Reading an antibody interface with an ACB domain

The starting design is an antibody Fv that sits across the helices of an ACB domain-containing protein from Ecdysozoa and reaches a neighbouring loop. Structures and effects on binding all come from a computer model's assessment of the interface, and none is measured.

Target sequence: MGSAVEEAFEKSAADVRNLKSRPTDSELLEVYGLYKQATVGDNNEDAPRFLEFKAKSKWSAWKSYEGISKEEAMQKYTEKVQELVKKYGLT

Starting design: VH: EVKLEESGGGLVQPGGSMKLSCVASRFNIRLLAMNWVRQSPEKGLEWVAQIEPKPLNYATHYAESVKGRFTISRDDSKSSVYLQMNNLRAEDTGIYYCTGAFFKNWGQGTLVTVSA VL: DIVMTQAAPSVPVTPGESVSISCRSSKSVLNDNGISLLYWFLQRPGQSPQLLIYRASDRHSGVPDRFSGSGSGTAFTLRISRVEAEDVGVYYCMQSFEDKLTFGAGTKLELK

Predicted structure:
């Protein structure tokens, strides 16, 4: 069953959708990368070649957390979302 | 608000060298490709160079007109991008912009004038 | 290198009218996912370029819906309905299909 870490992660995933203002692209990429690392693990996809810059940035964000366990990624995701909630507020 | 600020431009003689800097504030560039784009009356906007982020091994790309003479680099801990320009020519004269990923953020530009 | 051609160097317009600006690429900029890697920028007098459209038709956040992009592959159009005085400036298309980016020469929108 969900641990305290998993429960906090799931709450944070809900909270990030309810921010009062849109975070910067850099903040959204960090959240995306941590989410993929927490849910999938390491990025084993080939580096993009002809993808649009947004797709390349998403791939890079996920790749940047390579080697971090799923549990550690959940903790970092929760911390990042809490920073965003403090910065932007919740609806 | 995200802000990019270029600096380091000025007057330089043909064959000379100059290094441009771009500092990002309130914006983390570590996951983003960064670009230099220049502008002259004769050619309008012209892409100059791009540097990829660390997960793409800091790969660099250059316009053919500057390849071998210009070097783009970055220091993510300082939120900074640089353009080292060597063996400058009159045709390199222009306003040099730093622009971030997705081309949403542009600095105000720094003027480079190459003249004897 | 992919050559981007904006055939009209300037387009005169009266405020309230609609206008279209064309851009053609020498080679398809359509990627394997069916996305045309084509951008539109506006540069107002004395200002830096600003993004209007990406992926040929997607408006950047904060860009009014009177700006619209269309086209695919090699032929692209920026349409501006109900032109306002603040729309005056130079419009550039740009492709990012390959690892070298190229701009069109620009089209200046001028008030009559």
């Amino acid at each position: 069953m969900g641990s305290a870490v998993e429960e906090a992660f799931e709450k944070s995933a809900a909270d990030v959708r309810n921010l009062k203002s849109r975070p910067t692209d850099s903040e959204l990429l960090e959240v995306y990368g941590l989410y993929k690392q927490a849910t999938v693990g390491d990025n084993n996809e080939d580096a993009p070649r002809f993808l649009e810059f947004k797709a390349k940035s998403k791939w890079s964000a996920w790749k940047s957390y390579e080697g971090i366990s799923k549990e550690e990624a959940m903790q970092k995701y929760t911390e990042k979302v809490q920073e965003l909630v403090k910065k932007y507020g919740l609806t | 608000e995200v802000k990019l600020e270029e600096s380091g431009g000025g007057l330089v003689q043909p064959g000379g060298s100059m290094k441009l800097s771009c500092v990002a504030s309130r914006f983390n560039i570590r996951l983003l490709a960064m670009n230099w784009v220049r502008q002259s009356p004769e050619k309008g906007l012209e892409w100059v160079a791009q540097i990829e982020p660390k997960p793409l091994n800091y790969a660099t790309h250059y316009a053919e007109s500057v390849k071998g003479r210009f070097t783009i680099s970055r220091d993510d801990s300082k939120s900074s991008v640089y353009l080292q320009m060597n063996n400058l020519r009159a045709e390199d004269t222009g306003i040099y912009y730093c622009t971030g990923a997705f081309f949403k953020n542009w600095g105000q530009g720094t003027l480079v004038t190459v003249s004897a | 290198d992919i050559v981007m051609t904006q055939a009209a160097p300037s387009v005169p317009v009266t405020p309230g009218e609609s206008v279209s600006i064309s851009c053609r690429s020498s080679k398809s900029v359509l990627n394997d996912n069916g996305i045309s890697l084509l951008y539109w920028f506006l540069q107002r007098p004395g200002q830096s370029p600003q993004l209007l459209i990406y992926r040929a038709s997607d408006r950047h956040s904060g860009v009014p819906d009177r700006f619209s992009g269309s086209g695919s592959g090699t032929a692209f159009t920026l349409r501006i309905s109900r032109v306002e005085a603040e729309d005056v400036g130079v419009y550039y298309c740009m492709q990012s299909f390959e690892d070298k980016l190229t701009f069109g020469a620009g089209t200046k929108l001028e008030l009559k």

Numbering runs sequentially along each chain, and antibody residues are marked VH or VL. CDR-H1 lies against target Ser26, Leu29 and Glu30, and CDR-H2 follows the helix from target Lys56 to Ser64. CDR-H3 meets target Asp25 and Phe53, while VL faces target Phe53 and the loop just before it.

Mutant 1. VH Pro55 rests against target Ser60, Lys63 and Ser64, and VL Phe97 grazes target Phe50. What do VH p.Pro55Gly and VL p.Phe97Tyr do together? Prediction: the mutant scores above the start and becomes the best design so far. The glycine only skims the helix, but VH Leu56 gains target Ser60, VL Tyr97 settles against target Phe50 and VL Tyr39 reaches target Phe53. A more flexible CDR-H2 or better aromatic packing could be responsible.

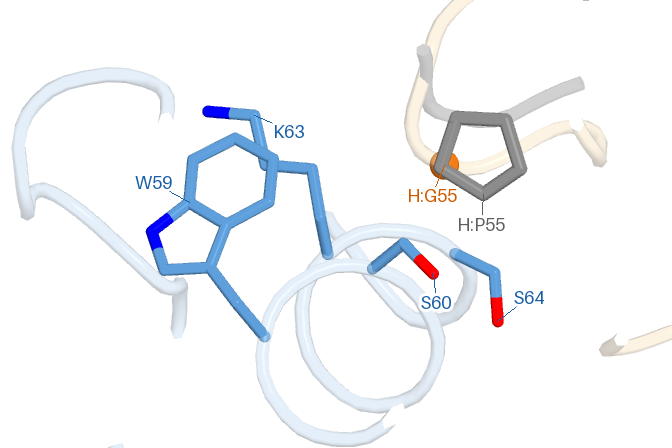
VH p.Pro55Gly beside target Trp59, Ser60, Lys63 and Ser64, with the old side chain gray, the new one orange and target residues blue. Only one of the repeated predictions is pictured each time, with dashes for its possible hydrogen bonds; the text follows the consensus of the predictions, so the two can differ.

Mutant 2. VH Pro53 and Gly55 lie lightly on the helix around target Ser60, while VL Asn31 contacts target Phe50 and hydrogen-bonds to its backbone. How do VH p.Pro53Lys, VH p.Gly55Tyr and VL p.Asn31Tyr fare? Prediction: the effect is strongly negative. All the new side chains touch the target, but the backbone bond disappears, as do the contacts just gained by VH Leu56 and VL Tyr39. The added bulk may shift neighbours out of place.

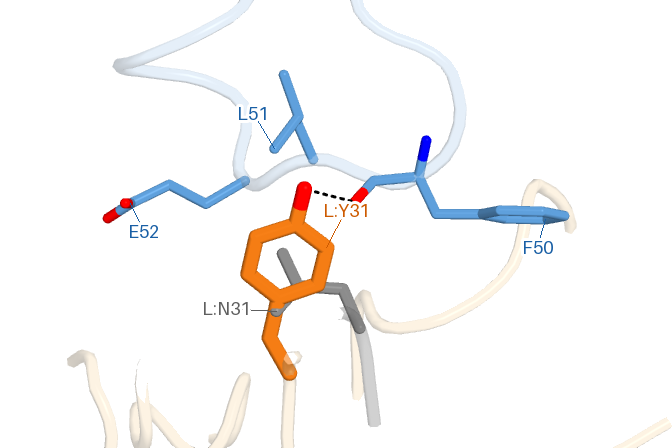
VL p.Asn31Tyr with target Phe50, Leu51 and Glu52.

Mutant 3. VL Asn31 still has its hydrogen bond to the backbone of target Phe50. What happens with VL p.Asn31Leu alone? Prediction: the mutant scores level with the best design so far and is not kept. Leucine gives up the bond and only brushes target Glu52, which suggests that the bond is dispensable.

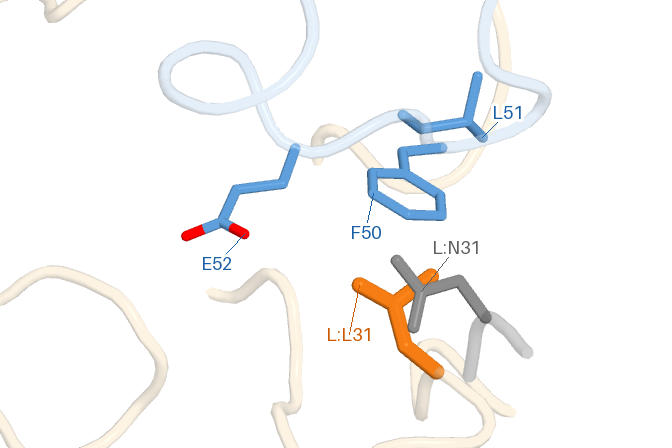
VL p.Asn31Leu near target Phe50, Leu51 and Glu52.

Mutant 4. VL Tyr97 lies against target Phe50. Does the larger ring of VL p.Tyr97Trp make a difference? Prediction: no appreciable change is expected, and tyrosine stays. Tryptophan meets the same target residue, so its extra surface apparently finds little more to cover.

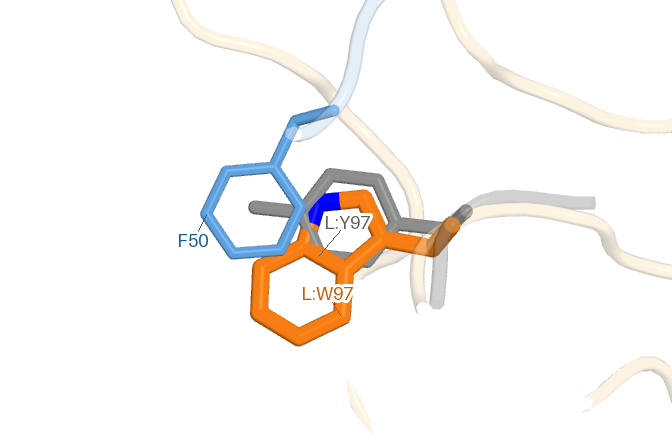
VL p.Tyr97Trp next to target Phe50.

Mutant 5. VH Leu31 sits against target Leu29, Glu30 and Ala61, VL Asn31 bonds to the backbone of target Phe50, and VL Asn33 grazes target Leu51. What follows from VH p.Leu31Gln, VL p.Asn31Leu and VL p.Asn33Asp? Prediction: the combination is expected to help, and all three are carried forward. VH Gln31 keeps leucine's packing and adds hydrogen bonds to target Ser64 and Tyr65, plus a backbone-mediated one to Ser26. VL Leu31 rests on target Phe50, and VL Asp33 makes no lasting contact. Glutamine plausibly suits a site with a greasy floor and a polar rim, though its contribution is not isolated.

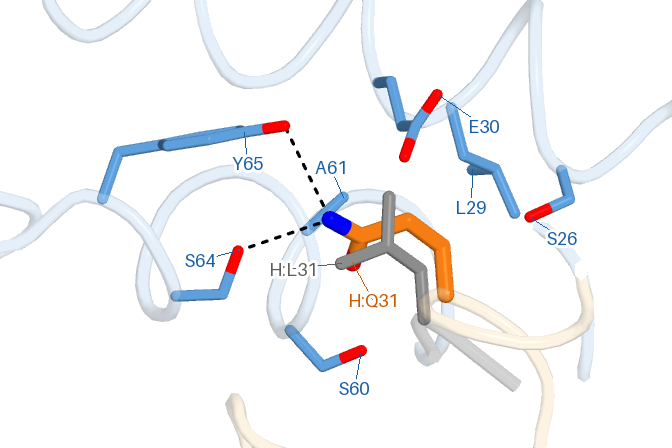
VH p.Leu31Gln among target Ser26, Leu29, Glu30, Ala61, Ser64 and Tyr65.

Mutant 6. VH Phe27 contacts target Thr24, VH Ile29 skims target Ser26, and VH Phe103 leans on target Phe53. What comes of exchanging these hydrophobic shapes through VH p.Phe27Ile, p.Ile29Phe and p.Phe103Leu? Prediction: the mutant scores far below the best design so far. The model cannot place it reliably, so new contacts cannot be read. A reshaped CDR-H1 or the loss of a ring beside target Phe53 are both possible causes.

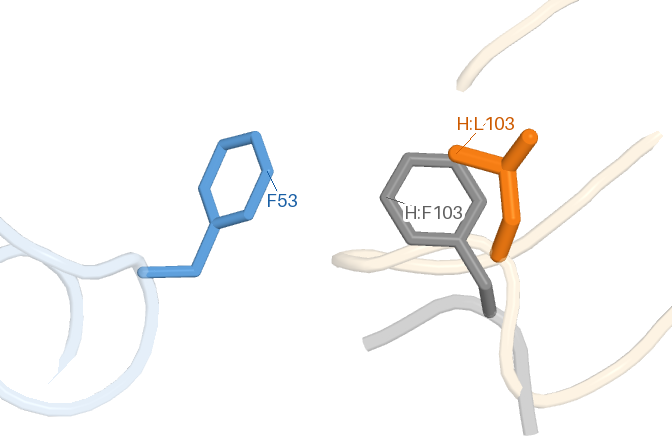
VH p.Phe103Leu by target Phe53, with the mutant superimposed on the earlier design's pose.

Mutant 7. VH Lys54 lies on target Ser64, and VH Ala101 just reaches target Phe53. How do VH p.Lys54Arg and p.Ala101Gly perform? Prediction: the pair is expected to hurt. Arginine makes only a glancing contact with target Ser64, and glycine trades target Phe53 for a faint touch on Asp25. Looser packing at either site could explain the decline.

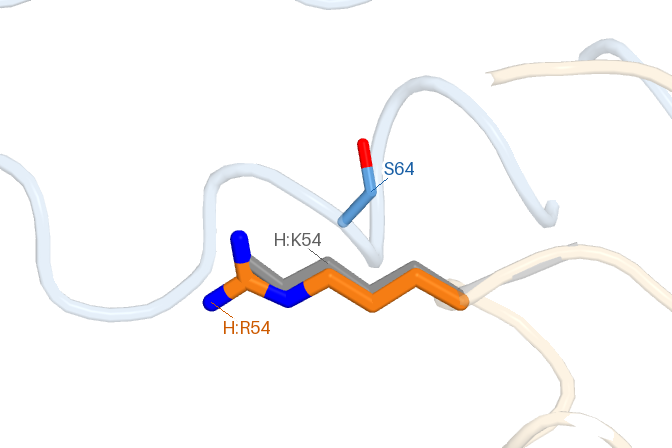
VH p.Lys54Arg beside target Ser64.

Mutant 8. VH Gly55 skims the helix from target Trp59 to Ser64, VH Phe102 nestles among target Asp25, Leu29, Phe53, Lys54 and Ser57, and VL Leu101 touches target Phe53. What is the effect of VH p.Gly55Glu, VH p.Phe102Ile and VL p.Leu101Arg? Prediction: it is sharply negative. No dependable arrangement of the complex emerges. Removing a ring and adding a charge beside target Phe53 could both be costly, and the glutamate may contribute too.

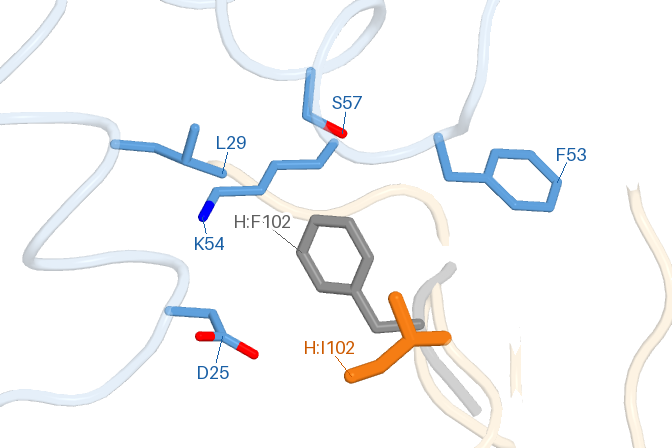
VH p.Phe102Ile with target Asp25, Leu29, Phe53, Lys54 and Ser57, the mutant overlaid on the earlier design's pose.

Mutant 9. The surroundings of VH Phe102 include hydrophobic target Leu29 and Phe53, acidic Asp25 and basic Lys54. What does VH p.Phe102Lys do by itself? Prediction: it is expected to hurt badly. The model finds no trustworthy placement, and here a single mutation is responsible. Lysine could in principle pair with target Asp25, but the site seems to need a broad, nonpolar side chain.

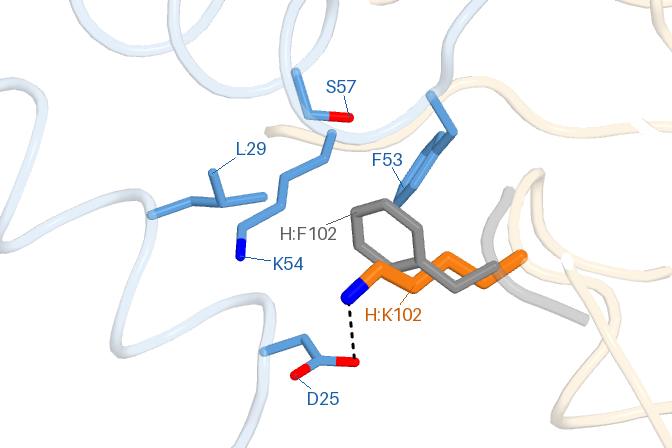
VH p.Phe102Lys with target Asp25, Leu29, Phe53, Lys54 and Ser57.

Mutant 10. VH Asn28 hydrogen-bonds to target Ser26, and VL Arg55 forms a salt bridge with target Glu52. Where do VH p.Asn28Leu and VL p.Arg55Asp leave the design? Prediction: the mutant scores far below the best design so far. VH Leu28 retains only the backbone-mediated bond, and VL Asp55 puts a negative charge near target Glu52. Repulsion is a likely cause, although the lost hydrogen bond may add to it.

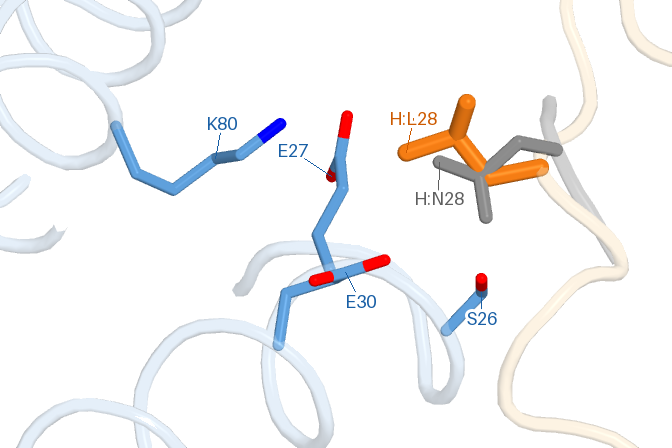
VH p.Asn28Leu near target Ser26, Glu27, Glu30 and Lys80.

Mutant 11. VH Leu56 covers target Lys56, Trp59 and Ser60, while VH Phe102 spans the site between target Leu29 and Phe53. What do VH p.Leu56Gly and p.Phe102Leu bring? Prediction: the effect is heavily negative. The glycine merely brushes target Ser60, and VH Leu102 keeps target Asp25 and Phe53 but loses Leu29, Lys54 and Ser57. Both smaller residues probably leave too much surface uncovered.

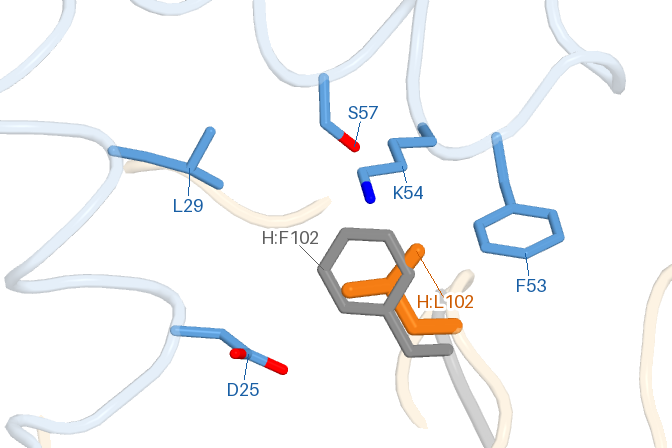
VH p.Phe102Leu among target Asp25, Leu29, Phe53, Lys54 and Ser57.

Mutant 12. VH Phe27 rests on target Thr24, VH Leu56 on the helix at target Trp59, and VH Phe102 beside target Phe53. How does the design respond to VH p.Phe27Trp, p.Leu56Ile and p.Phe102Leu? Prediction: these are expected to hurt greatly. The docking is too uncertain for contacts to be described. The result fits a need for the ring at VH position 102, but either of the other mutations could share the blame.

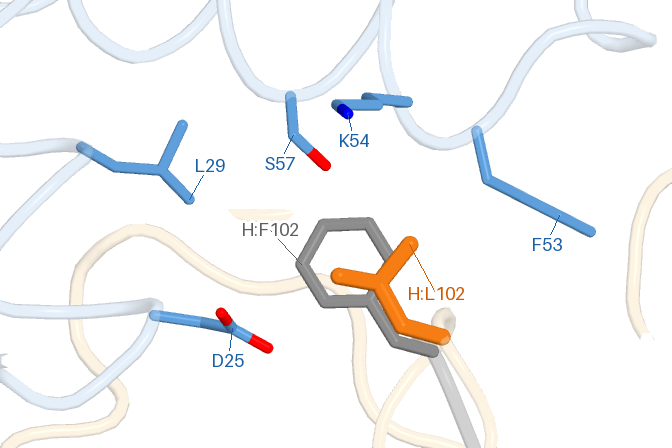
VH p.Phe102Leu shown with target Asp25, Leu29, Phe53, Lys54 and Ser57.

Mutant 13. VL Arg55 both lies against target Glu52 and pairs with its charge. What does VL p.Arg55Lys change? Prediction: the effect is neutral, and arginine is retained. Lysine keeps the contact without the salt bridge. Taken with the aspartate mutant, this suggests that a compatible charge matters more than that particular bridge.

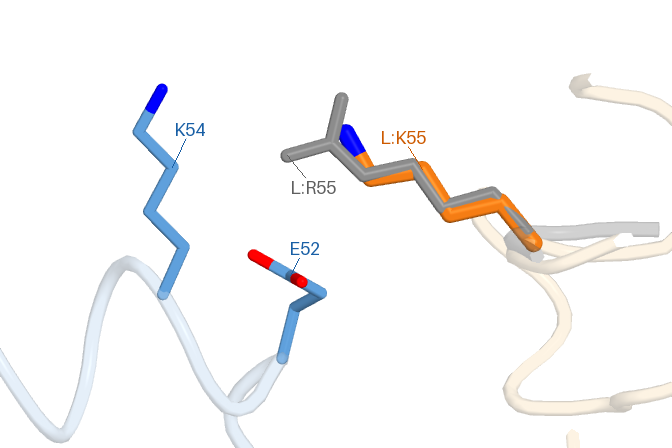
VL p.Arg55Lys near target Glu52 and Lys54.

Mutant 14. VH Ala101 makes only slight contact with target Phe53. What happens with VH p.Ala101Val? Prediction: the mutant scores above the best design so far and replaces it. Valine sits properly against the target's ring, and VL Leu31 also gains contact with target Glu52. The added methyl groups probably fill space that alanine leaves empty.

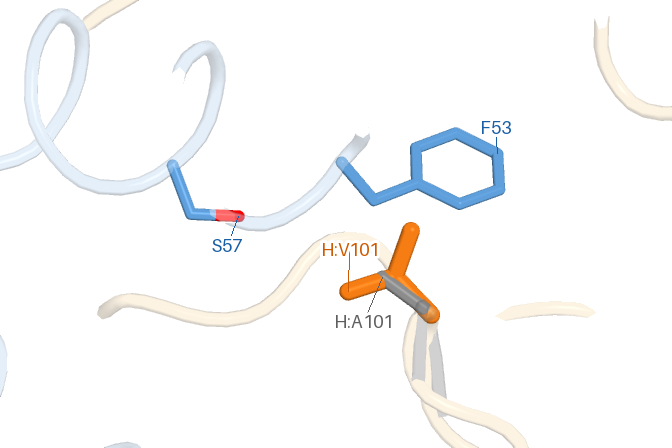
VH p.Ala101Val beside target Phe53 and Ser57.

Mutant 15. VH Asn28 hydrogen-bonds to target Ser26, and VL Leu37 touches target Glu52. How do VH p.Asn28Ser and VL p.Leu37Ala compare? Prediction: the mutant scores about the same, and neither mutation is adopted. Serine keeps only the backbone-mediated bond, and alanine has no stable contact. VH Gln31 swaps its bonds to target Ser26 and Tyr65 for one to Glu30, while VL Arg55 shows a salt bridge to target Glu52. These rearrangements may offset the losses.

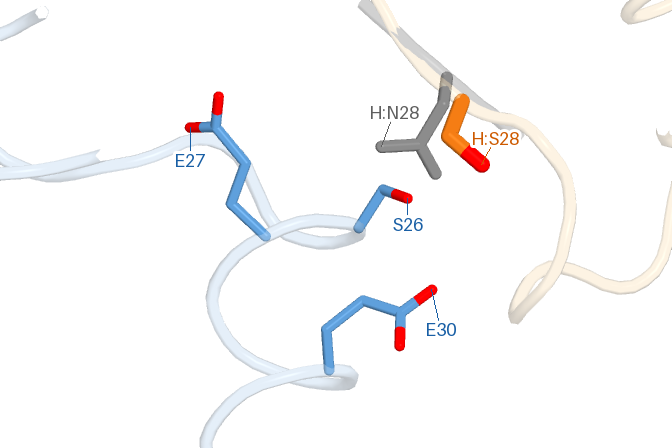
VH p.Asn28Ser near target Ser26, Glu27 and Glu30.

Mutant 16. VH Leu56 lies across target Lys56, Trp59 and Ser60, VH Val101 against target Phe53, and VL Leu31 along target Phe50, Leu51 and Glu52. What results from VH p.Leu56Ile, VH p.Val101Gly and VL p.Leu31Val? Prediction: the effect is strongly negative. Isoleucine misses target Trp59, glycine loses its hold on the target, and VL Val31 keeps only target Phe50. VH Gln31 also loses its bonds to target Ser26 and Tyr65. Thinner packing in several places is the probable reason.

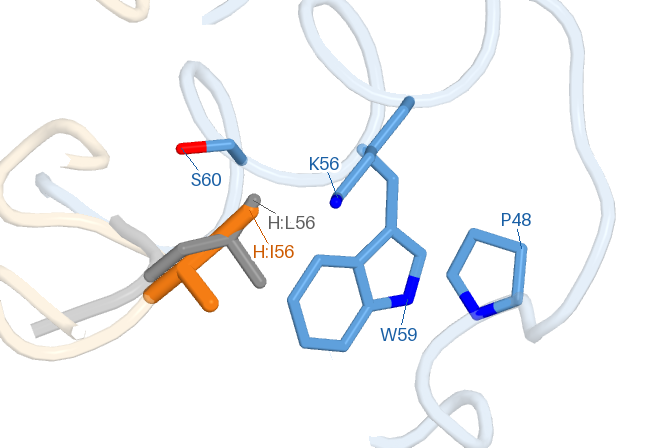
VH p.Leu56Ile with target Pro48, Lys56, Trp59 and Ser60.

Mutant 17. VH Arg30 forms a salt bridge with target Glu30, though it also lies near the like-charged target Lys80, and VH Leu56 contacts target Lys56, Trp59 and Ser60. What do VH p.Arg30Thr and p.Leu56Val do? Prediction: they are expected to hurt severely. Threonine gives up the bridge and only grazes target Ser26, while valine keeps just target Lys56. Either loss could outweigh any relief from repulsion.

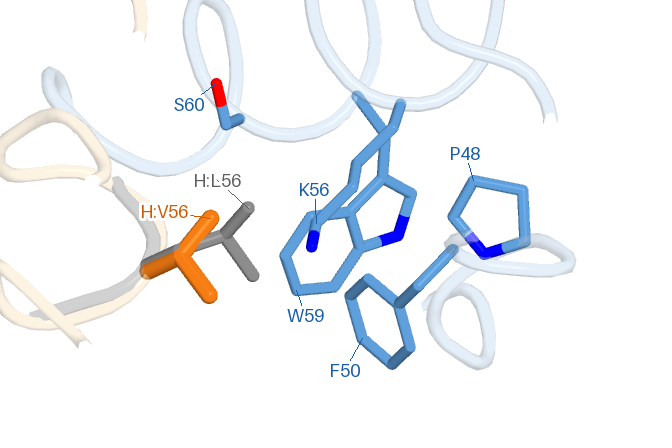
VH p.Leu56Val with target Pro48, Phe50, Lys56, Trp59 and Ser60.

The best design overall is mutant 14, which scores far above the start and has a confidently modelled interface. It carries VH p.Leu31Gln, p.Pro55Gly and p.Ala101Val, with VL p.Asn31Leu, p.Asn33Asp and p.Phe97Tyr.

Final design: VH: EVKLEESGGGLVQPGGSMKLSCVASRFNIRQLAMNWVRQSPEKGLEWVAQIEPKGLNYATHYAESVKGRFTISRDDSKSSVYLQMNNLRAEDTGIYYCTGVFFKNWGQGTLVTVSA VL: DIVMTQAAPSVPVTPGESVSISCRSSKSVLLDDGISLLYWFLQRPGQSPQLLIYRASDRHSGVPDRFSGSGSGTAFTLRISRVEAEDVGVYYCMQSYEDKLTFGAGTKLELK

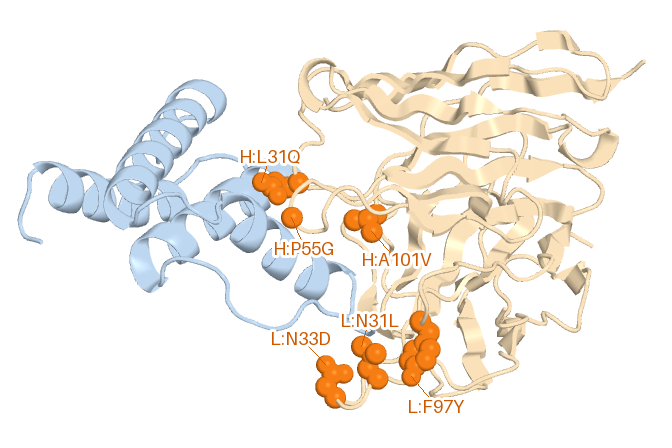
The whole final complex, with the target pale blue, the binder pale orange and side chains that differ from the start as orange spheres.

What does this target want from a binder? The predictions favor a hydrophobic cradle around target Phe53, formed by VH Val101, Phe102 and Phe103 with VL Tyr39 and Leu101. Single mutations give the clearest evidence: valine is preferred to alanine at VH 101, and phenylalanine strongly to lysine at VH 102.

Along the helices, the predictions favor glutamine at VH 31, bonding to target Ser64 and Tyr65, glycine at VH 55, and leucine at VH 56, reaching target Trp59. These preferences all rest on combined mutations. The best design also keeps salt bridges from VH Arg30, Glu52 and Lys104 to target Glu30, Lys56 and Asp25, respectively. The target's loop appears more forgiving, accepting tyrosine or tryptophan at VL 97, asparagine or leucine at VL 31, and arginine or lysine at VL 55.

The predictions argue against replacing the ring at VH 102. More tentatively, they also disfavor glycine at VH 101, shorter or beta-branched residues at VH 56, and an acidic side chain at VL 55 facing target Glu52.